Interviewer: The target is the glutathione import ATP-binding protein GsiA: MISVQDLERRYTRRDVHALRGVSFDVSAGERFGIVGESGSGKSTLVRLLAALDRPTAGTVSFQRKRIDSLPERKLRFLRSEMQIVFQDPMSSLDPRMRVRDIVSEPLGRRSPERVAELLAAVGLPEDAAMRYPHQFSGGQRQRISIARALAPNPSVLIADEPVSALDVSVRAQILDLLARLVEEFSLTLIFVSHDLGVVRHVCDRVAVMRRGEIVEIGAVDQVYAAPAHEYTRELLAAAPNLRTELARLKGEADA

The starting design is an 87-residue minibinder: SEIEELEREVEELLRRHGDDPEARRVFERNLERLRRYRRLGRRSPALRRFLKILRRSVALPVRKRRLRAMGRWLRWYEKALEREEAQ

A model of the two together, with the target as the first chain:
């Protein structure tokens, strides 16, 4: 599905080497996690994967087609096939637009039937279409943002810190929603977070990033149970409530 | 054709997983929908969305959670198709 080879990104104006030769691939239908602290290169990697920026060196391919150096007119296929859910729904949802208009925006046309499908998929009532973002909770606004991302029927969903701005009480609900939608629409998921425990709940494989490099990559259960790199062990140790959070997420999913 | 290829793939999945009543029901419904869409001879947005999702699904391992999710979503597409047929 996605192939990344020796990917580098350097911002010479600030002397920042954001990515230092990262390589990995993501299979169709895979739930792939990218975890690291601030400054690890995660955000730069997301922009390069989505062809929102160009690498300094290396390649990105989507469905065996290089996308890293294409002009925008040749990237139209990617704009519908790959969609991003951002961290803060308040900053990404126009407060002057009704939900029906927000959700249908990526389609470029009105589609009441499609809007109804998408609202149902994210667990919102059909009458939500007529309301404005301020009439919803933070978790409900994130559901609206997810519905918008699903509108063009993508094959890849990139979730960039999708629960970090949400109250702890609603994070499990959004994570369960994403997991359900991946199965329902047979999506490929790239899940970006600073929280390794959350990644374990949602993902099959994980890449641990530090200072523009992948320091460890593997099956989530193996990386969590037997971390090979000292940085990975530090991430797990610094968040002792990761096991408690996982148990809480599992308990709420069973309820 | 594309629909005929998907029919053959779903028929194979039905043979492999027909012992599971939930899988059997889901795959039988998918076959019914594919045959119905083929008879319509139209290329609607709802049909294209259904075919794209189904193509991704047949390429993936069969899992109970995906089967349950597909059952719910496929009913929605079926209702949308019925509205188009009534035109």
């Amino acid at each position: 599905m996605i192939s990344v080879q020796d990917l580098e990104r350097r911002y010479t104006r600030r002397d920042v080497h954001a990515l230092r030769g990262v390589s990995f691939d993501v299979s169709a239908g895979e739930r792939f996690g990218i975890v690291g602290e601030s400054g690890s290169g995660k955000s730069t990697l997301v922009r390069l994967l989505a062809a929102l920026d160009r690498p300094t060196a290396g390649t990105v391919s989507f469905q065996r087609k290089r996308i890293d150096s294409l002009p925008e007119r040749k990237l139209r296929f990617l704009r519908s096939e790959m969609q991003i859910v951002f961290q803060d729904p308040m900053s990404s949802l126009d407060p002057r637009m009704r939900v029906r208009d927000i959700v249908s925006e990526p389609l470029g046309r009105r589609s009441p039937e499609r809007v109804a499908e998408l609202l149902a998929a994210v667990g919102l009532p059909e009458d939500a279409a007529m309301r404005y973002p301020h009439q919803f909770s933070g978790g409900q606004r994130q559901r609206i943002s997810i519905a918008r991302a699903l509108a063009p029927n993508p094959s890849v969903l990139i979730a960039d810190e999708p629960v970090s701005a949400l109250d702890v009480s609603v994070r499990a609900q959004i994570l369960d929603l994403l997991a359900r939608l991946v199965e329902e629409f047979s999506l490929t998921l790239i899940f970006v977070s600073h929280d390794l425990g959350v990644v374990r709940h949602v993902c099959d494989r994980v890449a641990v990033m530090r200072r523009g490099e992948i320091v460890e990559i593997g099956a989530v259960d193996q990386v969590y149970a037997a971390p090979a790199h000292e940085y990975t062990r530090e991430l797990l140790a610094a968040a002792p409530n990761l096991r408690t959070e996982l148990a809480r997420l599992k308990g709420e999913a069973d309820a | 054709s594309e629909i005929e290829e998907l029919e053959r793939e779903v028929e194979e999945l039905l043979r492999r997983h027909g012992d599971d009543p939930e899988a059997r029901r889901v795959f039988e419904r998918n076959l019914e929908r594919l045959r119905r869409y083929r008879r319509l001879g139209r290329r609607s947005p709802a049909l294209r969305r259904f075919l794209k999702i189904l193509r991704r699904s047949v390429a993936l391992p069969v899992r109970k959670r995906r089967l349950r999710a597909m059952g719910r979503w496929l009913r929605w597409y079926e209702k949308a198709l019925e509205r188009e047929e009534a035109q």

How does it sit on the target?

Designer: Every structure and binding effect here is computed rather than measured. The binder docks through helices 3 and 4. On helix 3, R49 and K52 form salt bridges with target E117 and E81, I53 rests on target F185, and R56 hydrogen-bonds to the backbone of target F185 and S186. In the following loop, L60 lies against target G29 and S186. Helix 4 pairs arginines with target E113, E183 and E184, and sets W73 against target E184 and W76 against target A116 and E117.

Interviewer: What does S57A+W73R do?

Designer: The modelled interface improves. Alanine gives up the hydrogen bond from S57 to target S186. R73 keeps the tryptophan's contact with target E184, adds a salt bridge to it and reaches target F185. Arginine plausibly suits this spot because its hydrocarbon stem can lie against a ring while its tip meets an acid, though the two changes are not separated. This mutant becomes the parent.

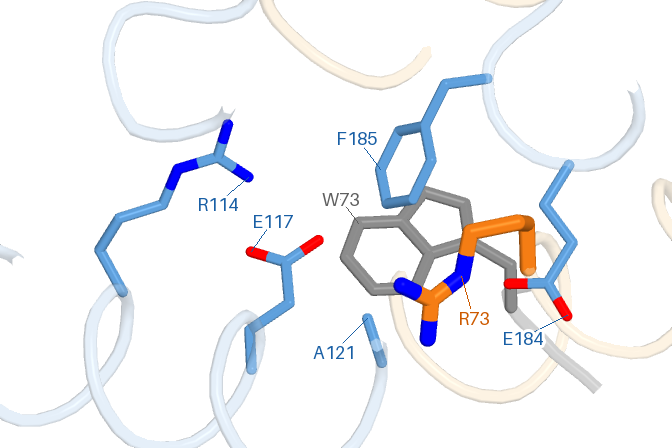
W73R, with the old side chain in gray, the new one in orange, and target R114, E117, A121, E184 and F185 in blue. Each close-up shows one of several predicted models, with close polar atoms joined by dashes; the discussion ignores those that don't recur across predictions.

Interviewer: And A80Q+L81F?

Designer: The predicted effect is positive, and both changes are carried forward. Neither original helix 4 residue has a lasting target contact. Q80 now grazes target E113, F81 makes no stable contact, and L60 leaves target S186. These small shifts do not really explain the gain.

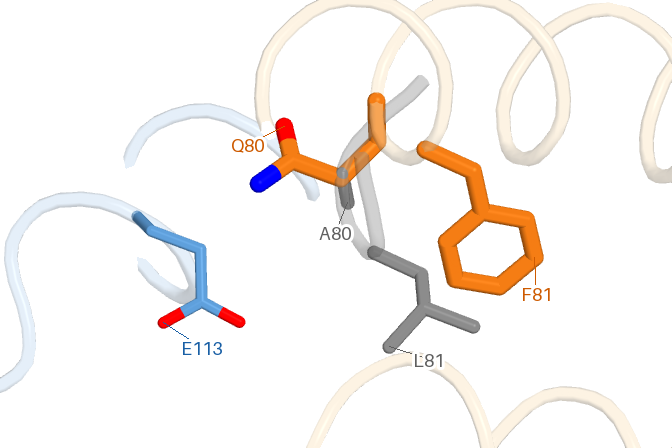
A80Q+L81F, shown with target E113.

Interviewer: How does R33L fare?

Designer: It outperforms the parent in silico by a wide margin and takes its place. Position 33, on helix 2, does not engage the target with either side chain. Elsewhere, R72 regains its salt bridge with target E184, and W76 its contact with target A116. Leucine may steady the binder's fold and so help position helix 4, but that is an inference.

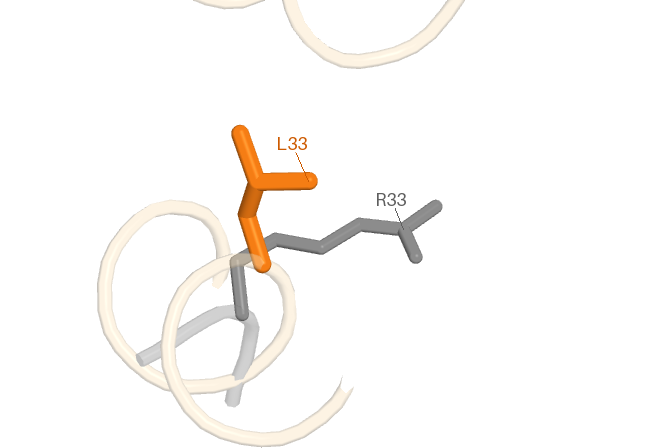
R33L, with no target residue near enough to draw.

Interviewer: What about R73L+W76H?

Designer: It is predicted to be deleterious, so the parent stays. In the parent, R73 bridges target E117 and E184. Leucine still touches target E184 and F185 but cannot pair with either acid. W76 covers target A116, E117 and A120, whereas the smaller histidine keeps only E117, to which it hydrogen-bonds. Lost charge pairing and lost nonpolar coverage could both contribute.

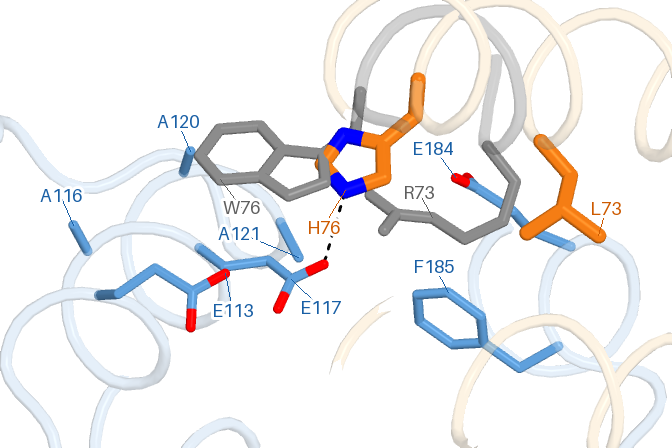
R73L+W76H among target A116, E117, A120, E184 and F185.

Interviewer: What happens with L60N?

Designer: The modelled interface deteriorates sharply, and the change is dropped. The loop leucine lies on target A28 and G29, while asparagine only brushes these and target S186. Such small target residues offer a surface that a nonpolar side chain can cover, and a polar amide probably gains too little there to repay leaving water.

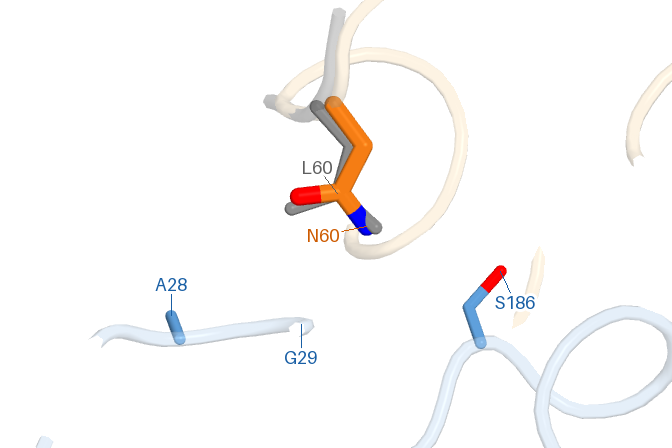
L60N beside target A28, G29 and S186.

Interviewer: And W76I?

Designer: It underperforms heavily in silico and is not kept. Isoleucine holds none of the tryptophan's contacts with target A116, E117 and A120. Binder R49 and Q80 also let go of target E113, and Y77 loses its hydrogen bond to target E117. This single change suggests that being hydrophobic is not enough at 76, where the reach and broad face of the indole ring seem to matter.

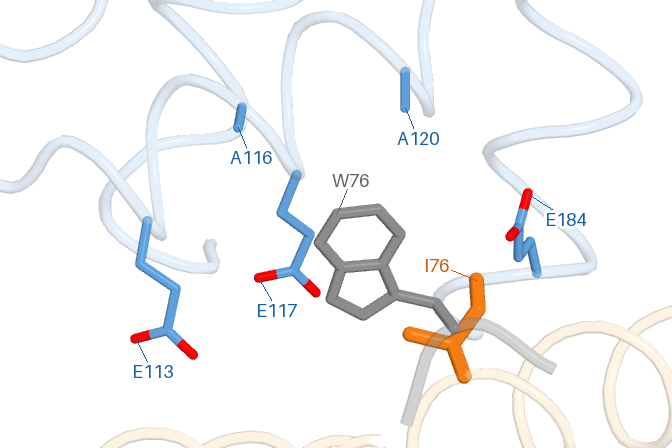
W76I with target E113, A116, E117, A120 and E184.

Interviewer: How does R65Y+W76K compare with the parent?

Designer: The predicted effect is strongly negative, so the parent stands. On helix 4, Y65 still leans on target E183 but lacks the arginine's salt bridge, and R66 loses its own bridge to that acid. K76 pairs with target E117 while uncovering target A116 and A120. The new charge pair apparently cannot offset the combined losses.

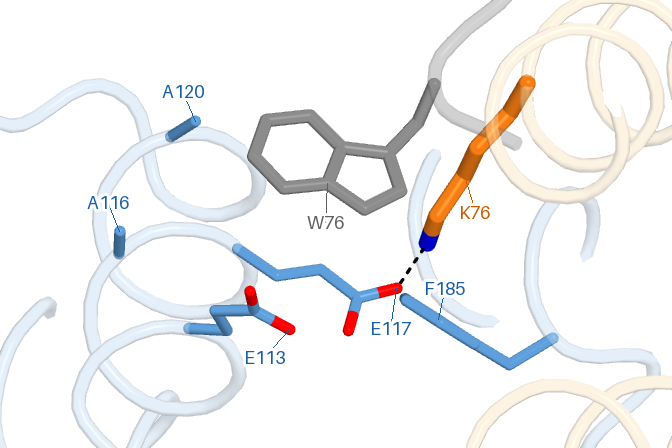
W76K facing target E113, A116, E117, A120 and F185.

Interviewer: What comes of A57S+R66N?

Designer: It is predicted to be highly deleterious and is set aside. Serine restores the hydrogen bond to target S186, which alanine only skims. The short, neutral N66 hardly reaches target E183, the arginine's salt-bridge partner. That lost bridge is a likely cost, although serine also reverses part of an earlier favorable pair and may share the blame.

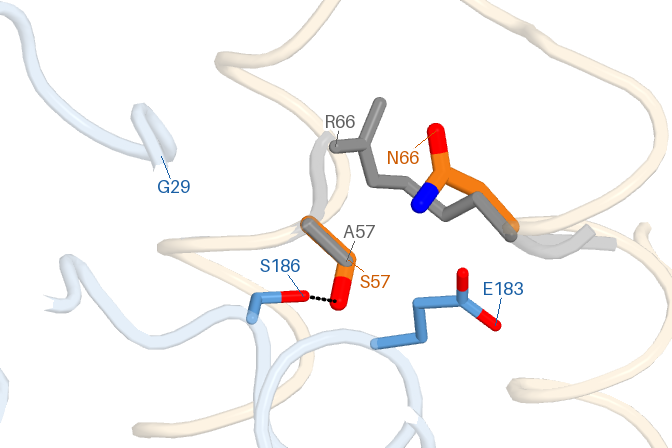
A57S+R66N near target G29, E183 and S186.

Interviewer: And R63K+R65E?

Designer: That pair is predicted to be neutral, leaving the parent in place. E65 loses the arginine's bridge to target E183, but no longer puts a positive charge near target R31. In the loop, where R63 has no settled contact, K63 picks up both the bridge and the proximity to target R31. One position seems to take over the other's role.

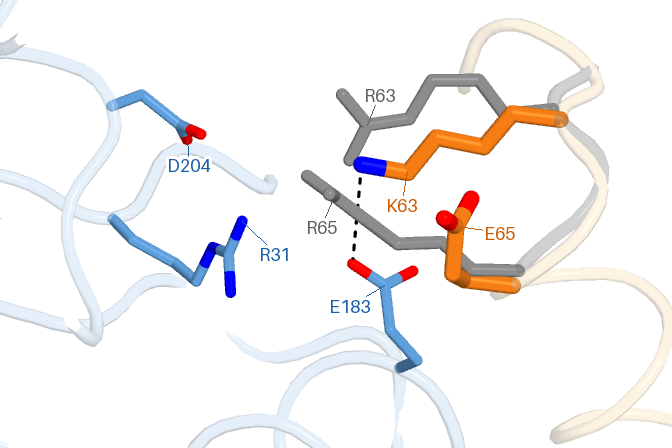
R63K+R65E with target R31, E183 and D204.

Interviewer: What does A57K+R65H do?

Designer: The modelled interface deteriorates, and neither change is kept. Unlike alanine, K57 hydrogen-bonds to target S186 and the backbone of target E183 and E184. H65 stays against target E183 without the salt bridge. Histidine is mostly uncharged at neutral pH, so the missing charge may outweigh the new bonds, or lysine may be costly to accommodate.

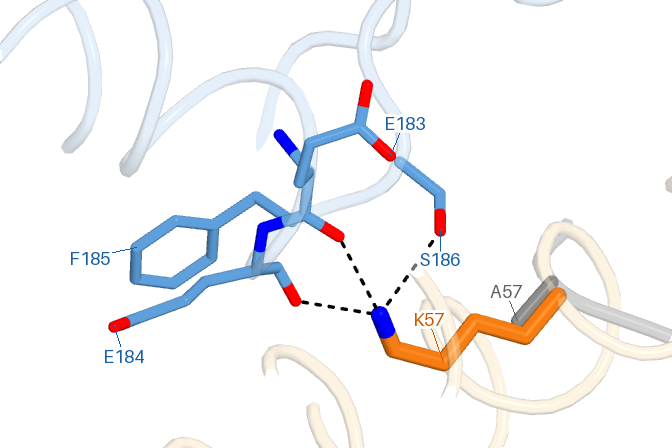
A57K alongside target E183, E184, F185 and S186.

Interviewer: How about R73W+W76Y?

Designer: It underperforms severely in silico and is discarded. The mutant cannot be placed reliably on the target, so there are no new contacts to interpret. The changes remove the charge that bridges target E117 and E184 and shrink the ring covering target A116 and A120. The starting design docks with W73, so tryptophan there does not always prevent docking.

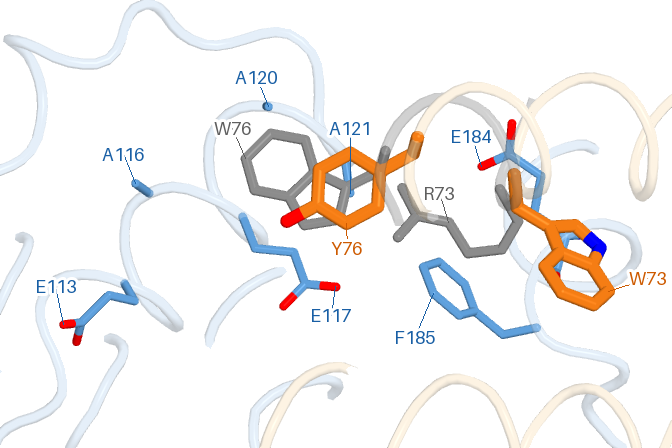
R73W+W76Y, drawn with target A116, E117, A120, E184 and F185.

Interviewer: What is the effect of E32R?

Designer: It performs about level with the parent in silico and is not adopted. Neither side chain at this helix 2 position maintains contact with the target. Extra positive charge seems to bring little when it has no target acid to pair with.

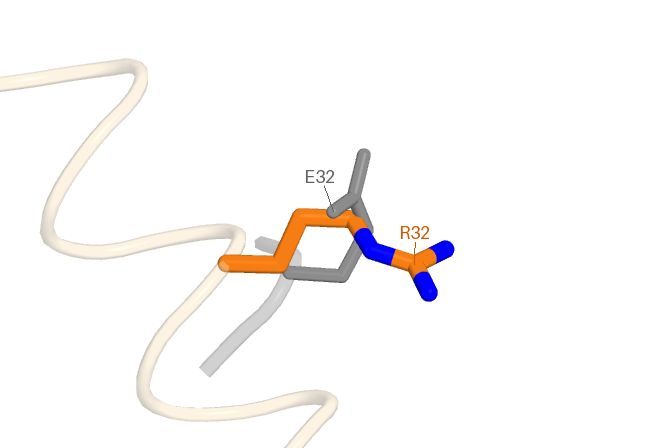
E32R, with no target residue within drawing range.

Interviewer: And R65E+R72F?

Designer: The predicted effect is negative, so the parent remains. E65 and F72 touch target E183 and E184 respectively, but both arginine salt bridges are gone. Binder R63 also comes near the like-charged target R31, without the compensating bridge that K63 makes. Reduced charge pairing along these neighboring acids is a reasonable explanation.

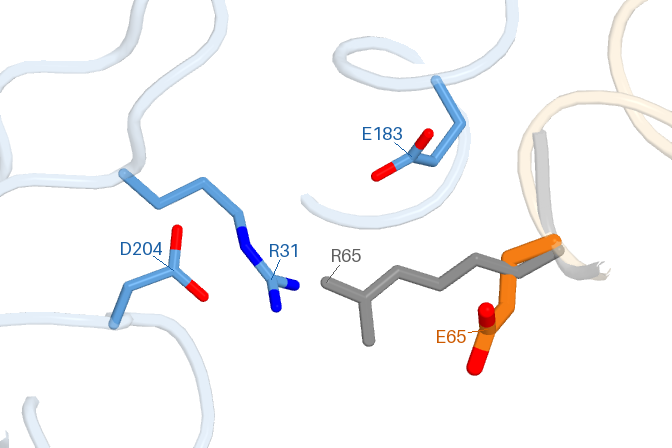
R65E near target R31, E183 and D204.

Interviewer: What happens with R65M+R66M?

Designer: The modelled interface deteriorates greatly, and the mutant is dropped. Both arginines form salt bridges with target E183, whereas M65 merely rests on it and M66 scarcely meets it. Methionine keeps a long, flexible chain but no charge, which suggests that length alone does not satisfy this part of the target.

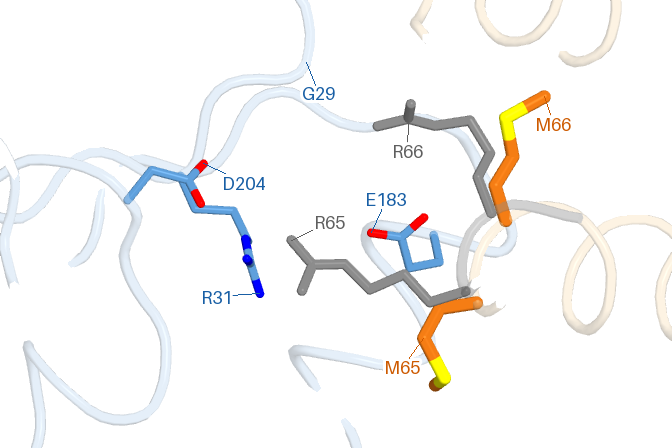
R65M+R66M with target G29, R31, E183 and D204.

Interviewer: How does L60A+Y77F fare?

Designer: It underperforms the parent in silico and is not carried forward. Alanine is too short to cover target A28 and G29 as leucine does. On helix 4, phenylalanine lacks the hydroxyl through which Y77 bonds to target E117. Either loss could matter, and a new salt bridge from binder R63 to target D204 does not rescue the pair.

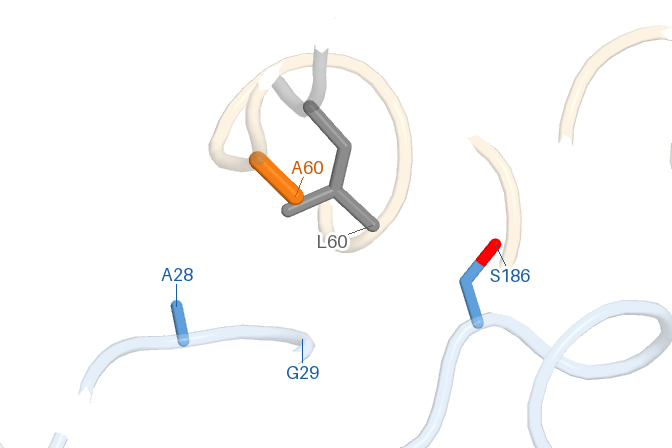
L60A next to target A28, G29 and S186.

Interviewer: And R49K+R72E?

Designer: It is predicted to be strongly deleterious, so the parent is retained. K49 loses the arginine's bridges to target E113 and E117 yet remains against the positive target R114. Arginine's broad tip is probably better at spanning two acids. E72 loses the bridge to target E184 and may be repelled by it. The two effects cannot be separated here.

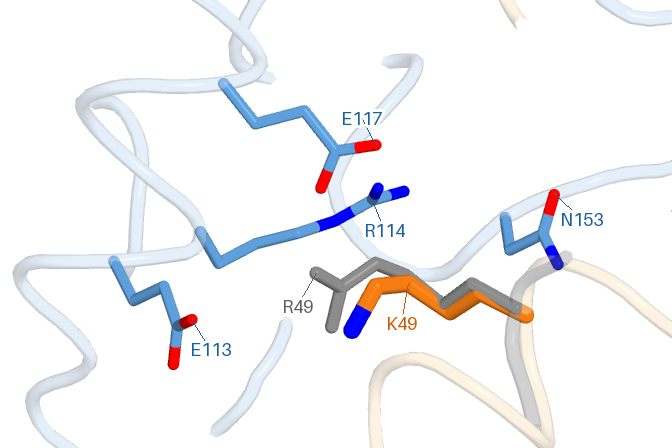
R49K among target E113, R114, E117 and N153.

Interviewer: Which design is best overall?

Designer: The one carrying S57A+W73R+A80Q+L81F+R33L. It far outperforms the starting design in silico, and its interface is predicted with confidence.

Its sequence is: SEIEELEREVEELLRRHGDDPEARRVFERNLELLRRYRRLGRRSPALRRFLKILRRAVALPVRKRRLRAMGRRLRWYEKQFEREEAQ

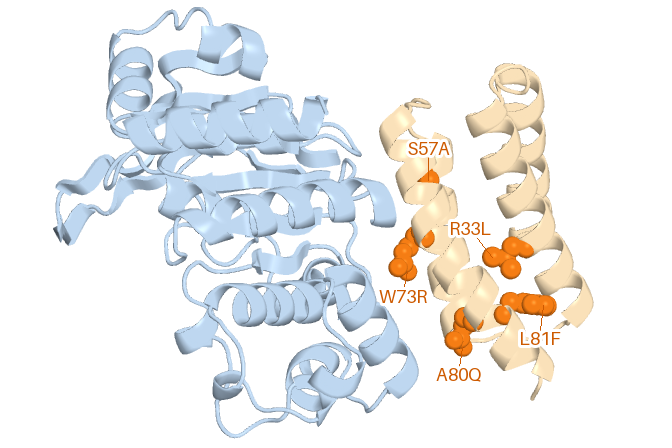
The whole final complex, with the target in pale blue, the binder in pale orange and the side chains that differ from the start as orange spheres.

Interviewer: What does this target want from a binder?

Designer: The predictions favor positive side chains that reach its glutamates: binder R49 for target E113 and E117, R65 and R66 for target E183, R72 for target E184, and R73 between target E117 and E184. That evidence comes from paired changes, so the pattern is firmer than any one assignment. Single changes support tryptophan at 76 over target A116, E117 and A120, leucine at 60 on target A28 and G29, and leucine at 33 away from the interface.

The favored design also has a small residue at 57, a tyrosine hydroxyl at 77 for target E117, and Q80 against target E113. Binder K52, I53 and R56 supply a salt bridge, nonpolar contact and backbone hydrogen bonds, though no mutant tests them. The predictions argue against shrinking the ring at 76, making 60 polar, and removing or reversing interface positive charges unless a neighbor takes over the pairing.